# Minibinder design against a Sphingomonadales alpha/beta hydrolase

The target was an alpha/beta hydrolase from Sphingomonadales.

Target sequence: MQARSHEDIRRPQLGWTMMETPRFLSEAAMLAMAWPMLLRAPAGDGHPVMVLPGFATNDAMTGLLRAYLAKLGYAVFPWDLGWNLDQHSAGENGEHLAERIEAIAQLTGRKVSLVGWSLGGVIAREAARRDHGALRQVVTLGSPFTGNPRATSLTTLYELLTGNKVSSDETAARYARGHDPLPVPSSAIFSRSDGITAWENCVSQIDPQTENIEVHCSHFGFVSNPGVFWAVADRLALPEGQWAPFVPKGPFAGFFP

Starting minibinder: DDDDDDDDVLEAAAELFEAIKRNDFSGVDVSEIVRKLLASDDDDEVELAVFILMFILMSRGDPESFRLAYEVFQKLMERDRR

In silico complex, binder last:
Amino acid sequence: MQARSHEDIRRPQLGWTMMETPRFLSEAAMLAMAWPMLLRAPAGDGHPVMVLPGFATNDAMTGLLRAYLAKLGYAVFPWDLGWNLDQHSAGENGEHLAERIEAIAQLTGRKVSLVGWSLGGVIAREAARRDHGALRQVVTLGSPFTGNPRATSLTTLYELLTGNKVSSDETAARYARGHDPLPVPSSAIFSRSDGITAWENCVSQIDPQTENIEVHCSHFGFVSNPGVFWAVADRLALPEGQWAPFVPKGPFAGFFP
Amino acid sequence: DDDDDDDDVLEAAAELFEAIKRNDFSGVDVSEIVRKLLASDDDDEVELAVFILMFILMSRGDPESFRLAYEVFQKLMERDRR
């Protein structure tokens, strides 16, 4: 899969944006019903997993995903840096996040898997490019790390909250490199029916340890969708050094086109 | 032409987001702000209403939040038919 030209990528249609609310509620209901089956995913090996929240959210929004992964047996950590408003939420040069990752790796003696939702996945990918020495892998959930930064329904909220405009030239330059594979295994989970971010912004160039996983999911549903939870658990269960691409099998296969 | 009216609505939305951040809605009429945004002819303001509602649902999830979500969804379905 190859990203289209930056200028051709459009934000989702308003109709999809408006459908985010009922879809999220439906996905949350499905999660509750699917919970016993989700617990049949492969048991975790105890390695540390950090979950990063999306734009304009904090660790509260990732609580269900973190609880699920903890129940499977992973050592799960919130990012614990408060509200995620922009790149500076992780430190001016990402240093606060880097310190958290290193501390967790030292505490546990093991490399850390990052699971980032939306802006949290953008930040996670940048952390891996800066210093991947303590990182096992990166999983992104509807994260617009490449393409056209203005292809989002959140532009108005971003400009309102930060006082900044999304500069097409500066941001486009950063996003042009975002398509490149990471120096660690990575899985970009995305949805063509995402009502907030253009799905083309959420896919990476493929290499032997890089994949894109399409799922039926709303943008806000990435932190409540049973298919997403299953895929994350599947990716985390891969033995270190034995990466293989995702295969949509089992009881949640229907969430993957 | 109507820049002052738009600024008032956007200012109210900013106040609501600050209330969400501090988890303190004292003196903020959440339902009124969301309804004002939904009444806008500007699609960006309608989208903002949806985002605010989603943030409230995901952070609180209480019965009043679900009632507001139901009202908003009904209005969005009526608006979509225009």
């Amino acid at each position: 899969m190859q990203a289209r030209s930056h200028e051709d990528i459009r934000r989702p249609q308003l109709g999809w944006t408006m459908m985010e609310t009922p879809r999220f509620l439906s996905e949350a209901a499905m999660l509750a019903m699917a919970w016993p089956m989700l617990l049949r995913a492969p048991a975790g090996d105890g390695h540390p997993v950090m979950v990063l929240p999306g734009f304009a959210t904090n660790d509260a929004m990732t609580g269900l995903l973190r609880a699920y992964l903890a129940k499977l047996g992973y050592a799960v950590f919130p990012w614990d840096l408060g509200w995620n408003l922009d790149q500076h939420s992780a430190g001016e040069n990402g240093e606060h996040l880097a310190e958290r990752i290193e501390a967790i790796a030292q505490l546990t003696g093991r490399k850390v898997s990052l699971v980032g939702w939306s802006l949290g996945g953008v930040i996670a990918r940048e952390a891996a490019r800066r210093d991947h020495g303590a990182l096992r892998q990166v999983v992104t959930l509807g994260s617009p790390f490449t393409g056209n930064p203005r292809a989002t329904s959140l532009t108005t909220l971003y400009e309102l909250l930060t006082g900044n405009k999304v500069s097409s030239d500066e941001t486009a330059a950063r996003y042009a490199r975002g398509h490149d594979p990471l120096p660690v295994p990575s899985s970009a989970i995305f949805s063509r029916s995402d009502g907030i971010t253009a799905w083309e912004n959420c896919v990476s160039q493929i290499d032997p340890q890089t994949e894109n996983i399409e799922v039926h999911c709303s943008h806000f549903g990435f932190v409540s969708n049973p298919g997403v939870f299953w895929a994350v658990a599947d990716r985390l269960a891969l033995p270190e050094g034995q990466w293989a691409p995702f295969v949509p099998k089992g009881p949640f296969a229907g969430f993957f086109p | 032409d109507d820049d002052d009216d738009d600024d008032d609505v956007l200012e109210a939305a900013a106040e609501l987001f600050e209330a969400i951040k501090r988890n303190d809605f004292s003196g903020v009429d959440v339902s009124e702000i969301v309804r004002k945004l939904l009444a806008s002819d500007d699609d960006d303001e309608v989208e903002l209403a949806v985002f605010i509602l989603m943030f409230i649902l995901m952070s609180r999830g209480d019965p009043e939040s679900f009632r507001l979500a139901y009202e908003v969804f009904q209005k969005l379905m009526e608006r979509d038919r225009r």

All structures and changes in binding described here were computational predictions, and none was checked by experiment.

## Ala13→Leu + Asp44→Pro + Leu76→Met

Ala13→Leu + Asp44→Pro + Leu76→Met ranked lower than the starting design and was dropped. Originally, binder Asp44 formed a salt bridge with target Arg11, Leu76 rested on target Met18, and Ala13 grazed target Leu160. The candidate could not be placed reliably on the target. Proline removed a charge and may have disturbed helix 3, but its effect was not isolated.

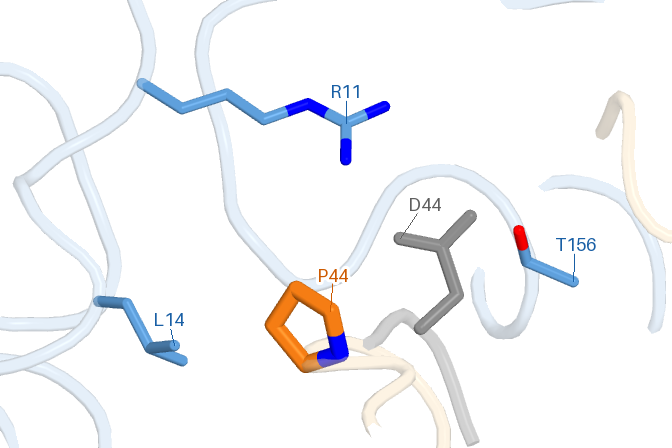
Asp44→Pro, with the old side chain in gray, the new one in orange, and target Arg11, Leu14 and Thr156 in blue. Each close-up shows one of several predicted models, with close polar atoms joined by dashes; the description keeps to bonds found in a majority of the models.

## Ala14→Leu + Ser59→Ala

Ala14→Leu + Ser59→Ala ranked about level with the start and was not kept. In helix 1, leucine met target Leu160 as alanine had, and binder Leu10 joined it there. Binder position 59 still only brushed target Met61. The extra hydrophobic contact brought no evident benefit.

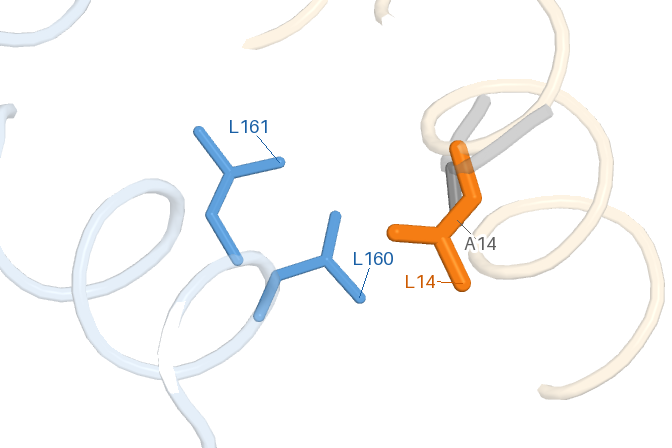
Ala14→Leu beside target Leu160 and Leu161.

## Phe17→Leu + Leu57→Arg

Phe17→Leu + Leu57→Arg was expected to be a weaker binder, so the starting design stayed. Binder Phe17 had lain against target Ala56, Leu85 and Leu161, while binder Leu57 skimmed target Thr21 and Leu25. No dependable complex emerged. Either losing the aromatic ring or putting a charge near a largely nonpolar surface could have been responsible.

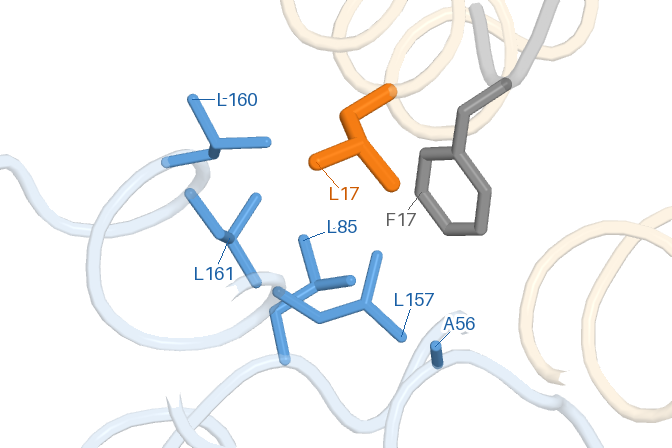
Phe17→Leu with target Ala56, Leu85 and Leu161.

## Glu47→Ile

Glu47→Ile ranked higher and became the best design so far. This helix 3 glutamate had made a salt bridge with target Arg11 while lying against target Leu14, Thr17 and Ser153. Isoleucine gave up the bridge but kept the other neighbors, and binder Val50 gained contact with target Thr17. A nonpolar side chain probably suited the site better, since shielding a carboxylate from water can cost more than a salt bridge returns.

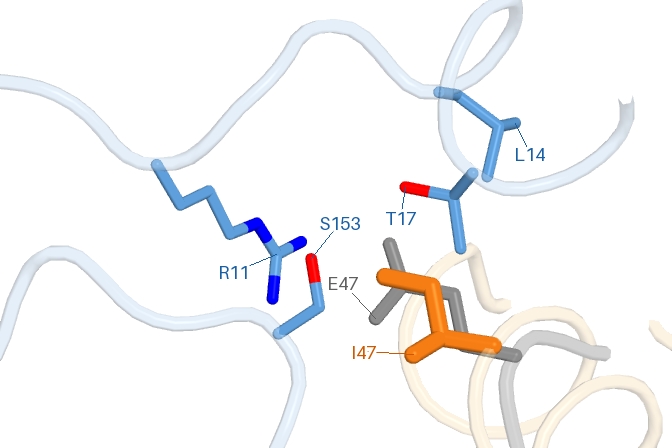
Glu47→Ile among target Arg11, Leu14, Thr17 and Ser153.

## Leu57→Phe

Leu57→Phe ranked far lower than the best design so far and was discarded. The helix 3 leucine had sat against target Leu25. The larger, rigid ring may not have fitted there, though the candidate gave no trustworthy structure to confirm a clash.

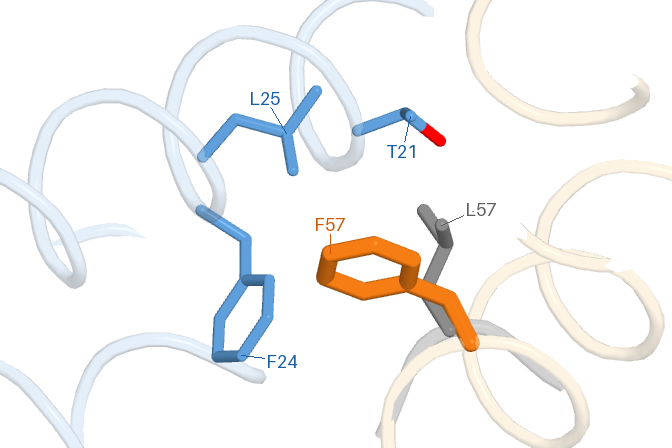
Leu57→Phe near target Thr21, Phe24 and Leu25.

## Phe51→Tyr + Ile52→Leu + Met77→Val

Phe51→Tyr + Ile52→Leu + Met77→Val was expected to be a stronger binder, and all three mutations were carried forward. The ring at binder position 51 stayed against target Leu154, Leu157 and Phe220, exchanged target Ala56 for Ile196, and added a hydrogen bond to the backbone of target Phe55. Binder positions 52 and 77 had no lasting target contact before or after. Tyrosine, able to satisfy a backbone polar group within a hydrophobic site, was the likeliest contributor but was not tested alone.

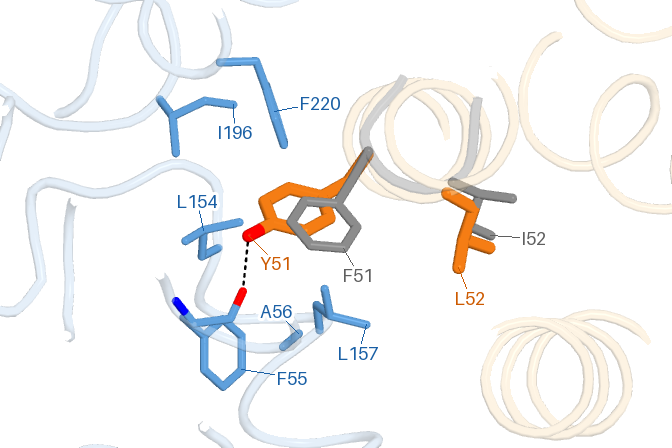
Phe51→Tyr + Ile52→Leu with target Phe55, Leu154, Leu157, Ile196 and Phe220.

## Asp43→Glu

Asp43→Glu left the ranking essentially unchanged and was not adopted. Both acids touched target Leu14, suggesting that the extra methylene offered little. Elsewhere, binder Asp44 reached target Thr156, and binder Leu10 replaced Ala14 against target Leu160.

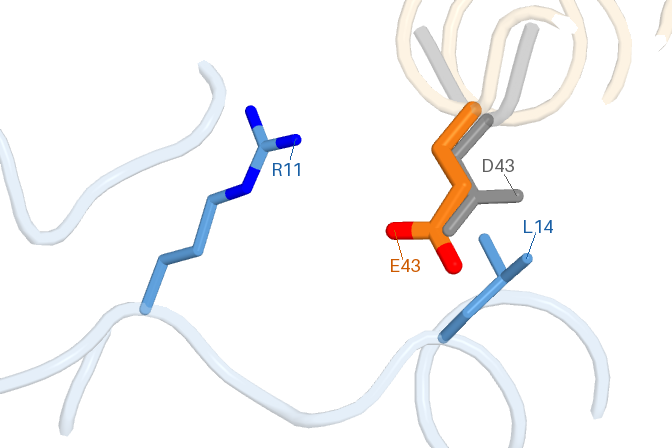
Asp43→Glu beside target Arg11 and Leu14.

## Phe17→Met + Met54→Val + Val72→Ala

Phe17→Met + Met54→Val + Val72→Ala ranked much lower and was rejected. Binder position 17 kept its partners, and Val54 still met target Thr21, Phe24 and Phe220. However, binder positions 50, 72 and 75 all lost target Met18, and binder Met58 lost target Phe220. The smaller side chains may have loosened the hydrophobic interface, although no single mutation could be blamed.

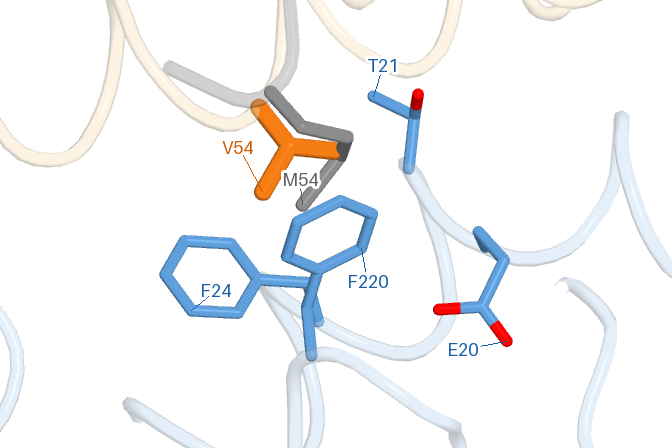
Met54→Val with target Glu20, Thr21, Phe24 and Phe220.

## Lys21→Trp

With Lys21→Trp, the candidate was expected to be a much weaker binder and was set aside. Lysine in helix 1 had leaned on target Trp83, and tryptophan also reached target Leu85 and Leu161. Binder Phe73 gained target Pro22, but binder Phe17 lost target Trp83 and binder Val72 lost target Met18. The bulky indole may have displaced its neighbors, though the contacts did not fully explain so large a drop.

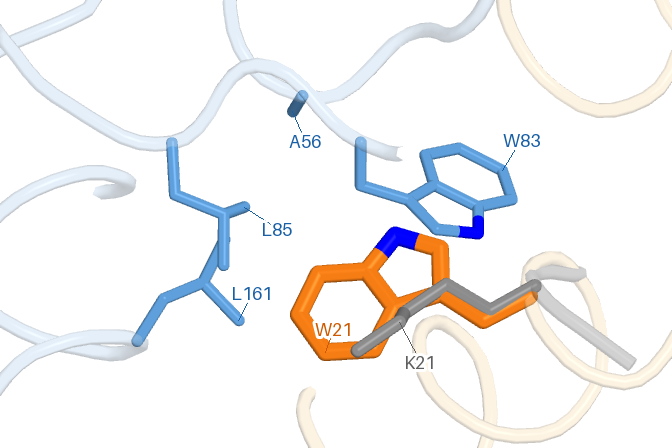
Lys21→Trp near target Trp83, Leu85 and Leu161.

## Asp80→Ala

Asp80→Ala made no appreciable difference to the ranking and was not retained. Neither residue at this helix 4 position engaged the target consistently, which probably explained why the charge was dispensable.

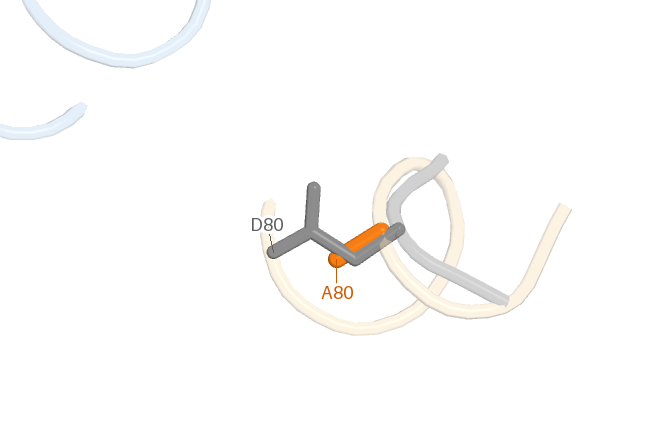
Asp80→Ala, with no target residue close enough to be drawn.

## Leu10→Ile

Leu10→Ile ranked about even with the best design so far, which stayed in place. Isoleucine turned a glancing touch on target Leu160 into a fuller contact, while binder Phe17 lost target Trp83. As with Ala14→Leu, more contact with that target leucine brought no net gain.

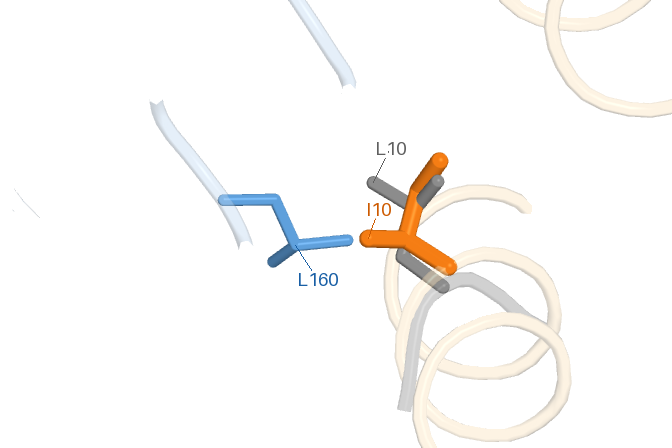
Leu10→Ile beside target Leu160.

## Phe17→Tyr + Leu48→Ile

Phe17→Tyr + Leu48→Ile ranked higher, and both mutations were kept. Binder Tyr17 retained target Ala56 and Leu161, traded target Trp83 for Leu85, and formed a hydrogen bond to the backbone of target Ala56. Binder Ile48 held target Leu157 and added Thr156. Binder Asp44 also gained a hydrogen bond to that threonine, and binder Tyr51 settled against target Phe55. The new polar bonds plausibly helped, but the two mutations' contributions could not be separated.

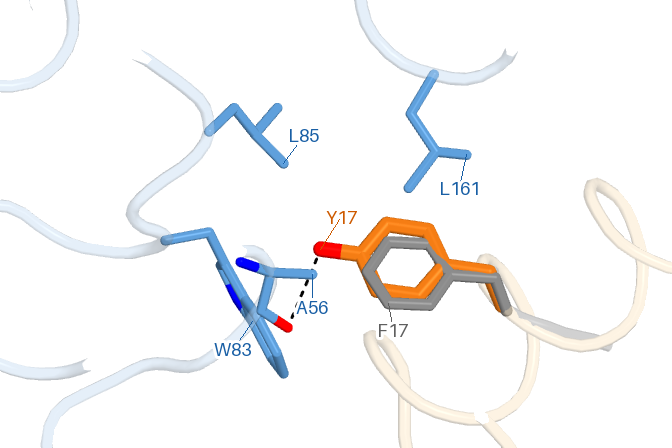
Phe17→Tyr among target Ala56, Trp83, Leu85 and Leu161.

## Tyr17→Val

A weaker binder was expected from Tyr17→Val, so tyrosine stayed. Valine reached only target Leu161, losing target Leu85 and Ala56 along with the backbone hydrogen bond. Binder Asp44 also let go of target Thr156. Although binder Ile20 and Phe55 picked up target Trp83, this apparently could not replace the ring's reach and its hydroxyl.

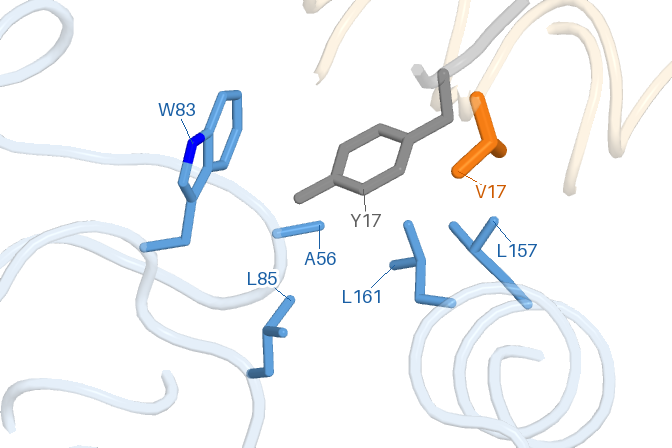
Tyr17→Val with target Ala56, Trp83, Leu85 and Leu161.

## Tyr17→Lys + Phe66→Arg

Tyr17→Lys + Phe66→Arg ranked lower and went no further. Binder Lys17 kept target Leu161 and bonded to the backbone of target Leu160, but left target Ala56 and Leu85. In helix 4, arginine only grazed target Leu25, where phenylalanine had been seated. Both mutations put flexible, charged side chains at nonpolar surfaces, and either may have been costly.

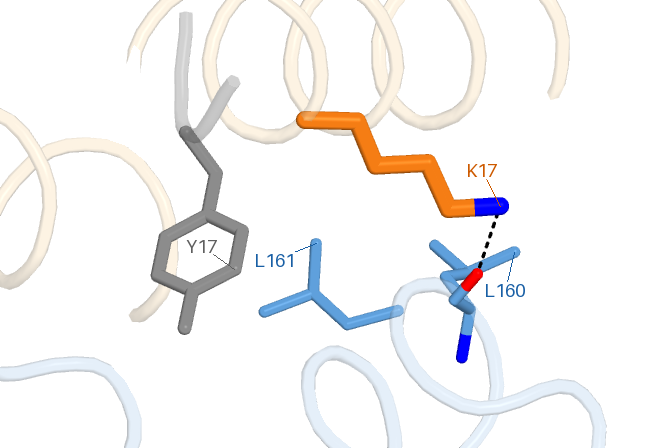
Tyr17→Lys near target Leu160 and Leu161, with the old binder laid onto the new pose.

## Tyr17→Ile + Lys21→Ser + Lys75→Arg

Tyr17→Ile + Lys21→Ser + Lys75→Arg ranked far lower and was dropped. Like valine, isoleucine retained only target Leu161. Binder Ser21 still met target Trp83, but binder Arg75 scarcely reached target Met18, the lysine's former partner. Helix 3 contacts shifted too, with binder Tyr51 losing target Ile196 and binder Phe55 losing target Ala56 and Phe220. Several losses probably compounded.

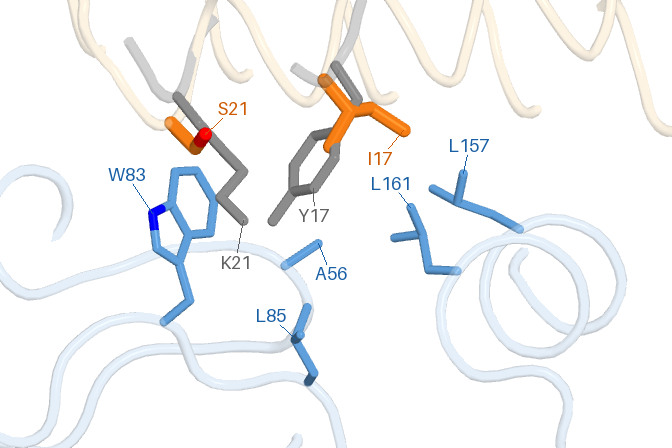
Tyr17→Ile + Lys21→Ser with target Ala56, Trp83, Leu85 and Leu161.

## Leu10→His + Tyr17→Arg + Ile47→Leu

Leu10→His + Tyr17→Arg + Ile47→Leu was expected to be a far weaker binder and was not kept. Binder Arg17 abandoned target Ala56 and Leu85, bonding instead to the backbone of target Leu160 and lying along target Leu161 and Thr162. Binder His10 had little contact with target Leu160, and binder Leu47 lost target Leu14. The causes were entangled, but as with lysine, a substitute backbone bond did not rescue the candidate.

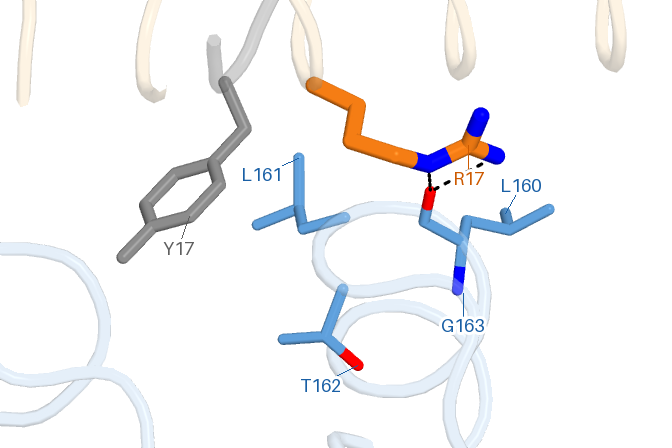
Tyr17→Arg near target Leu160, Leu161 and Thr162, with the old binder superimposed on the new pose.

## Leu76→Tyr

Leu76→Tyr ranked higher and was carried forward. The helix 4 leucine had contacted target Met18 and Met19. Tyrosine kept both and extended to target Gly15, while binder Phe73 gained target Met19. Glycine leaves a shallow hollow on a helix and methionines pair well with aromatic rings, so the broader side chain probably covered this surface better.

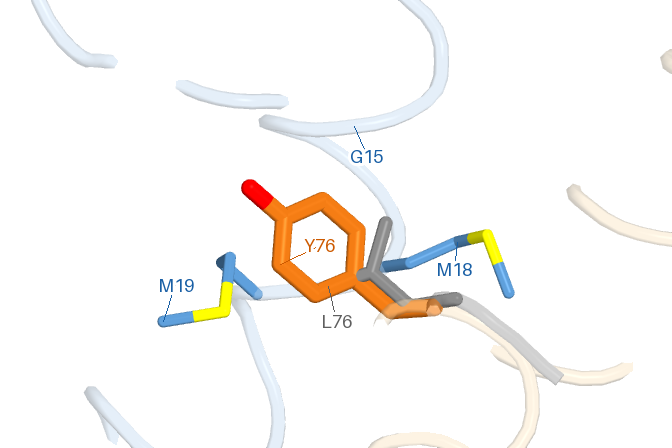
Leu76→Tyr beside target Gly15, Met18 and Met19.

## Phe55→Val

Phe55→Val ranked lower, and the binder kept its phenylalanine. From helix 3, the ring had spanned target Ala56, Thr57, Met61 and Phe220. Valine made only marginal contact with each, and binder Val46 lost target Met18. The short side chain most likely left the site underfilled.

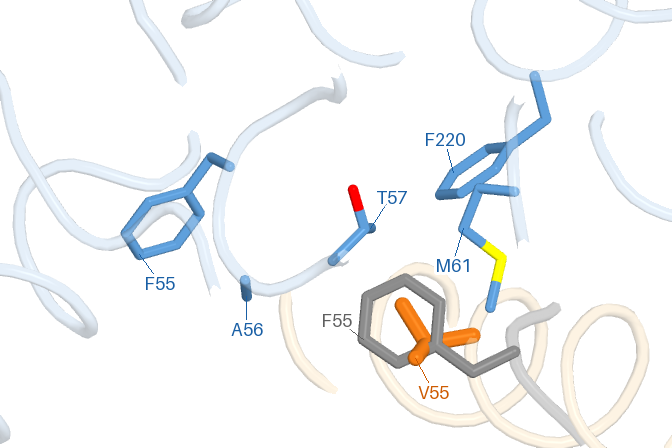
Binder Phe55→Val with target Phe55, Ala56, Thr57, Met61 and Phe220.

## What the target wants from a binder

The best design overall carried Phe17→Tyr + Glu47→Ile + Leu48→Ile + Phe51→Tyr + Ile52→Leu + Leu76→Tyr + Met77→Val. It ranked far higher than the start, and its interface was predicted with confidence.

Final sequence: DDDDDDDDVLEAAAELYEAIKRNDFSGVDVSEIVRKLLASDDDDEVIIAVYLLMFILMSRGDPESFRLAYEVFQKYVERDRR

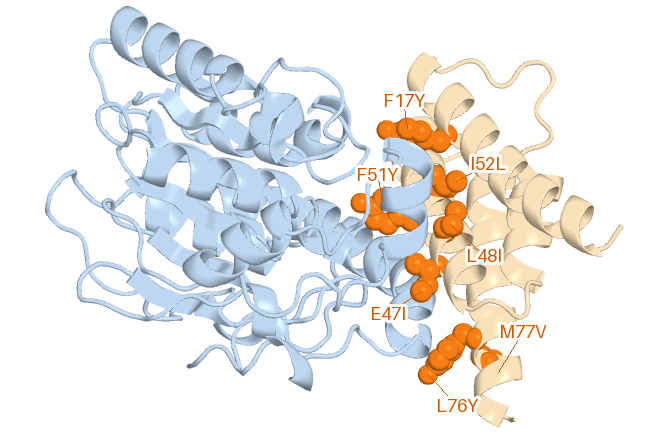
The final complex, with the target in pale blue, the binder in pale orange, and side chains that differ from the start as orange spheres.

The predictions favored a largely hydrophobic face on binder helix 3, with Ile47 against target Leu14, Met54 against target Phe24, and a full ring at position 55. Binder Asp44 supplied polar contacts with target Arg11 and Thr156. Tyrosine was favored at binder positions 17 and 51, where it combined ring contacts with hydrogen bonds to the backbone of the target's Phe55–Ala56 loop, although each arrived alongside other mutations. At binder position 76, tyrosine improved the ranking on its own, lying over target Gly15, Met18 and Met19.

The predictions disfavored every candidate lacking an aromatic ring at binder position 17, as well as valine at 55, tryptophan at 21 and phenylalanine at 57. They were largely indifferent to extra contact with target Leu160, a longer acid at binder position 43, and loss of the charge at binder position 80.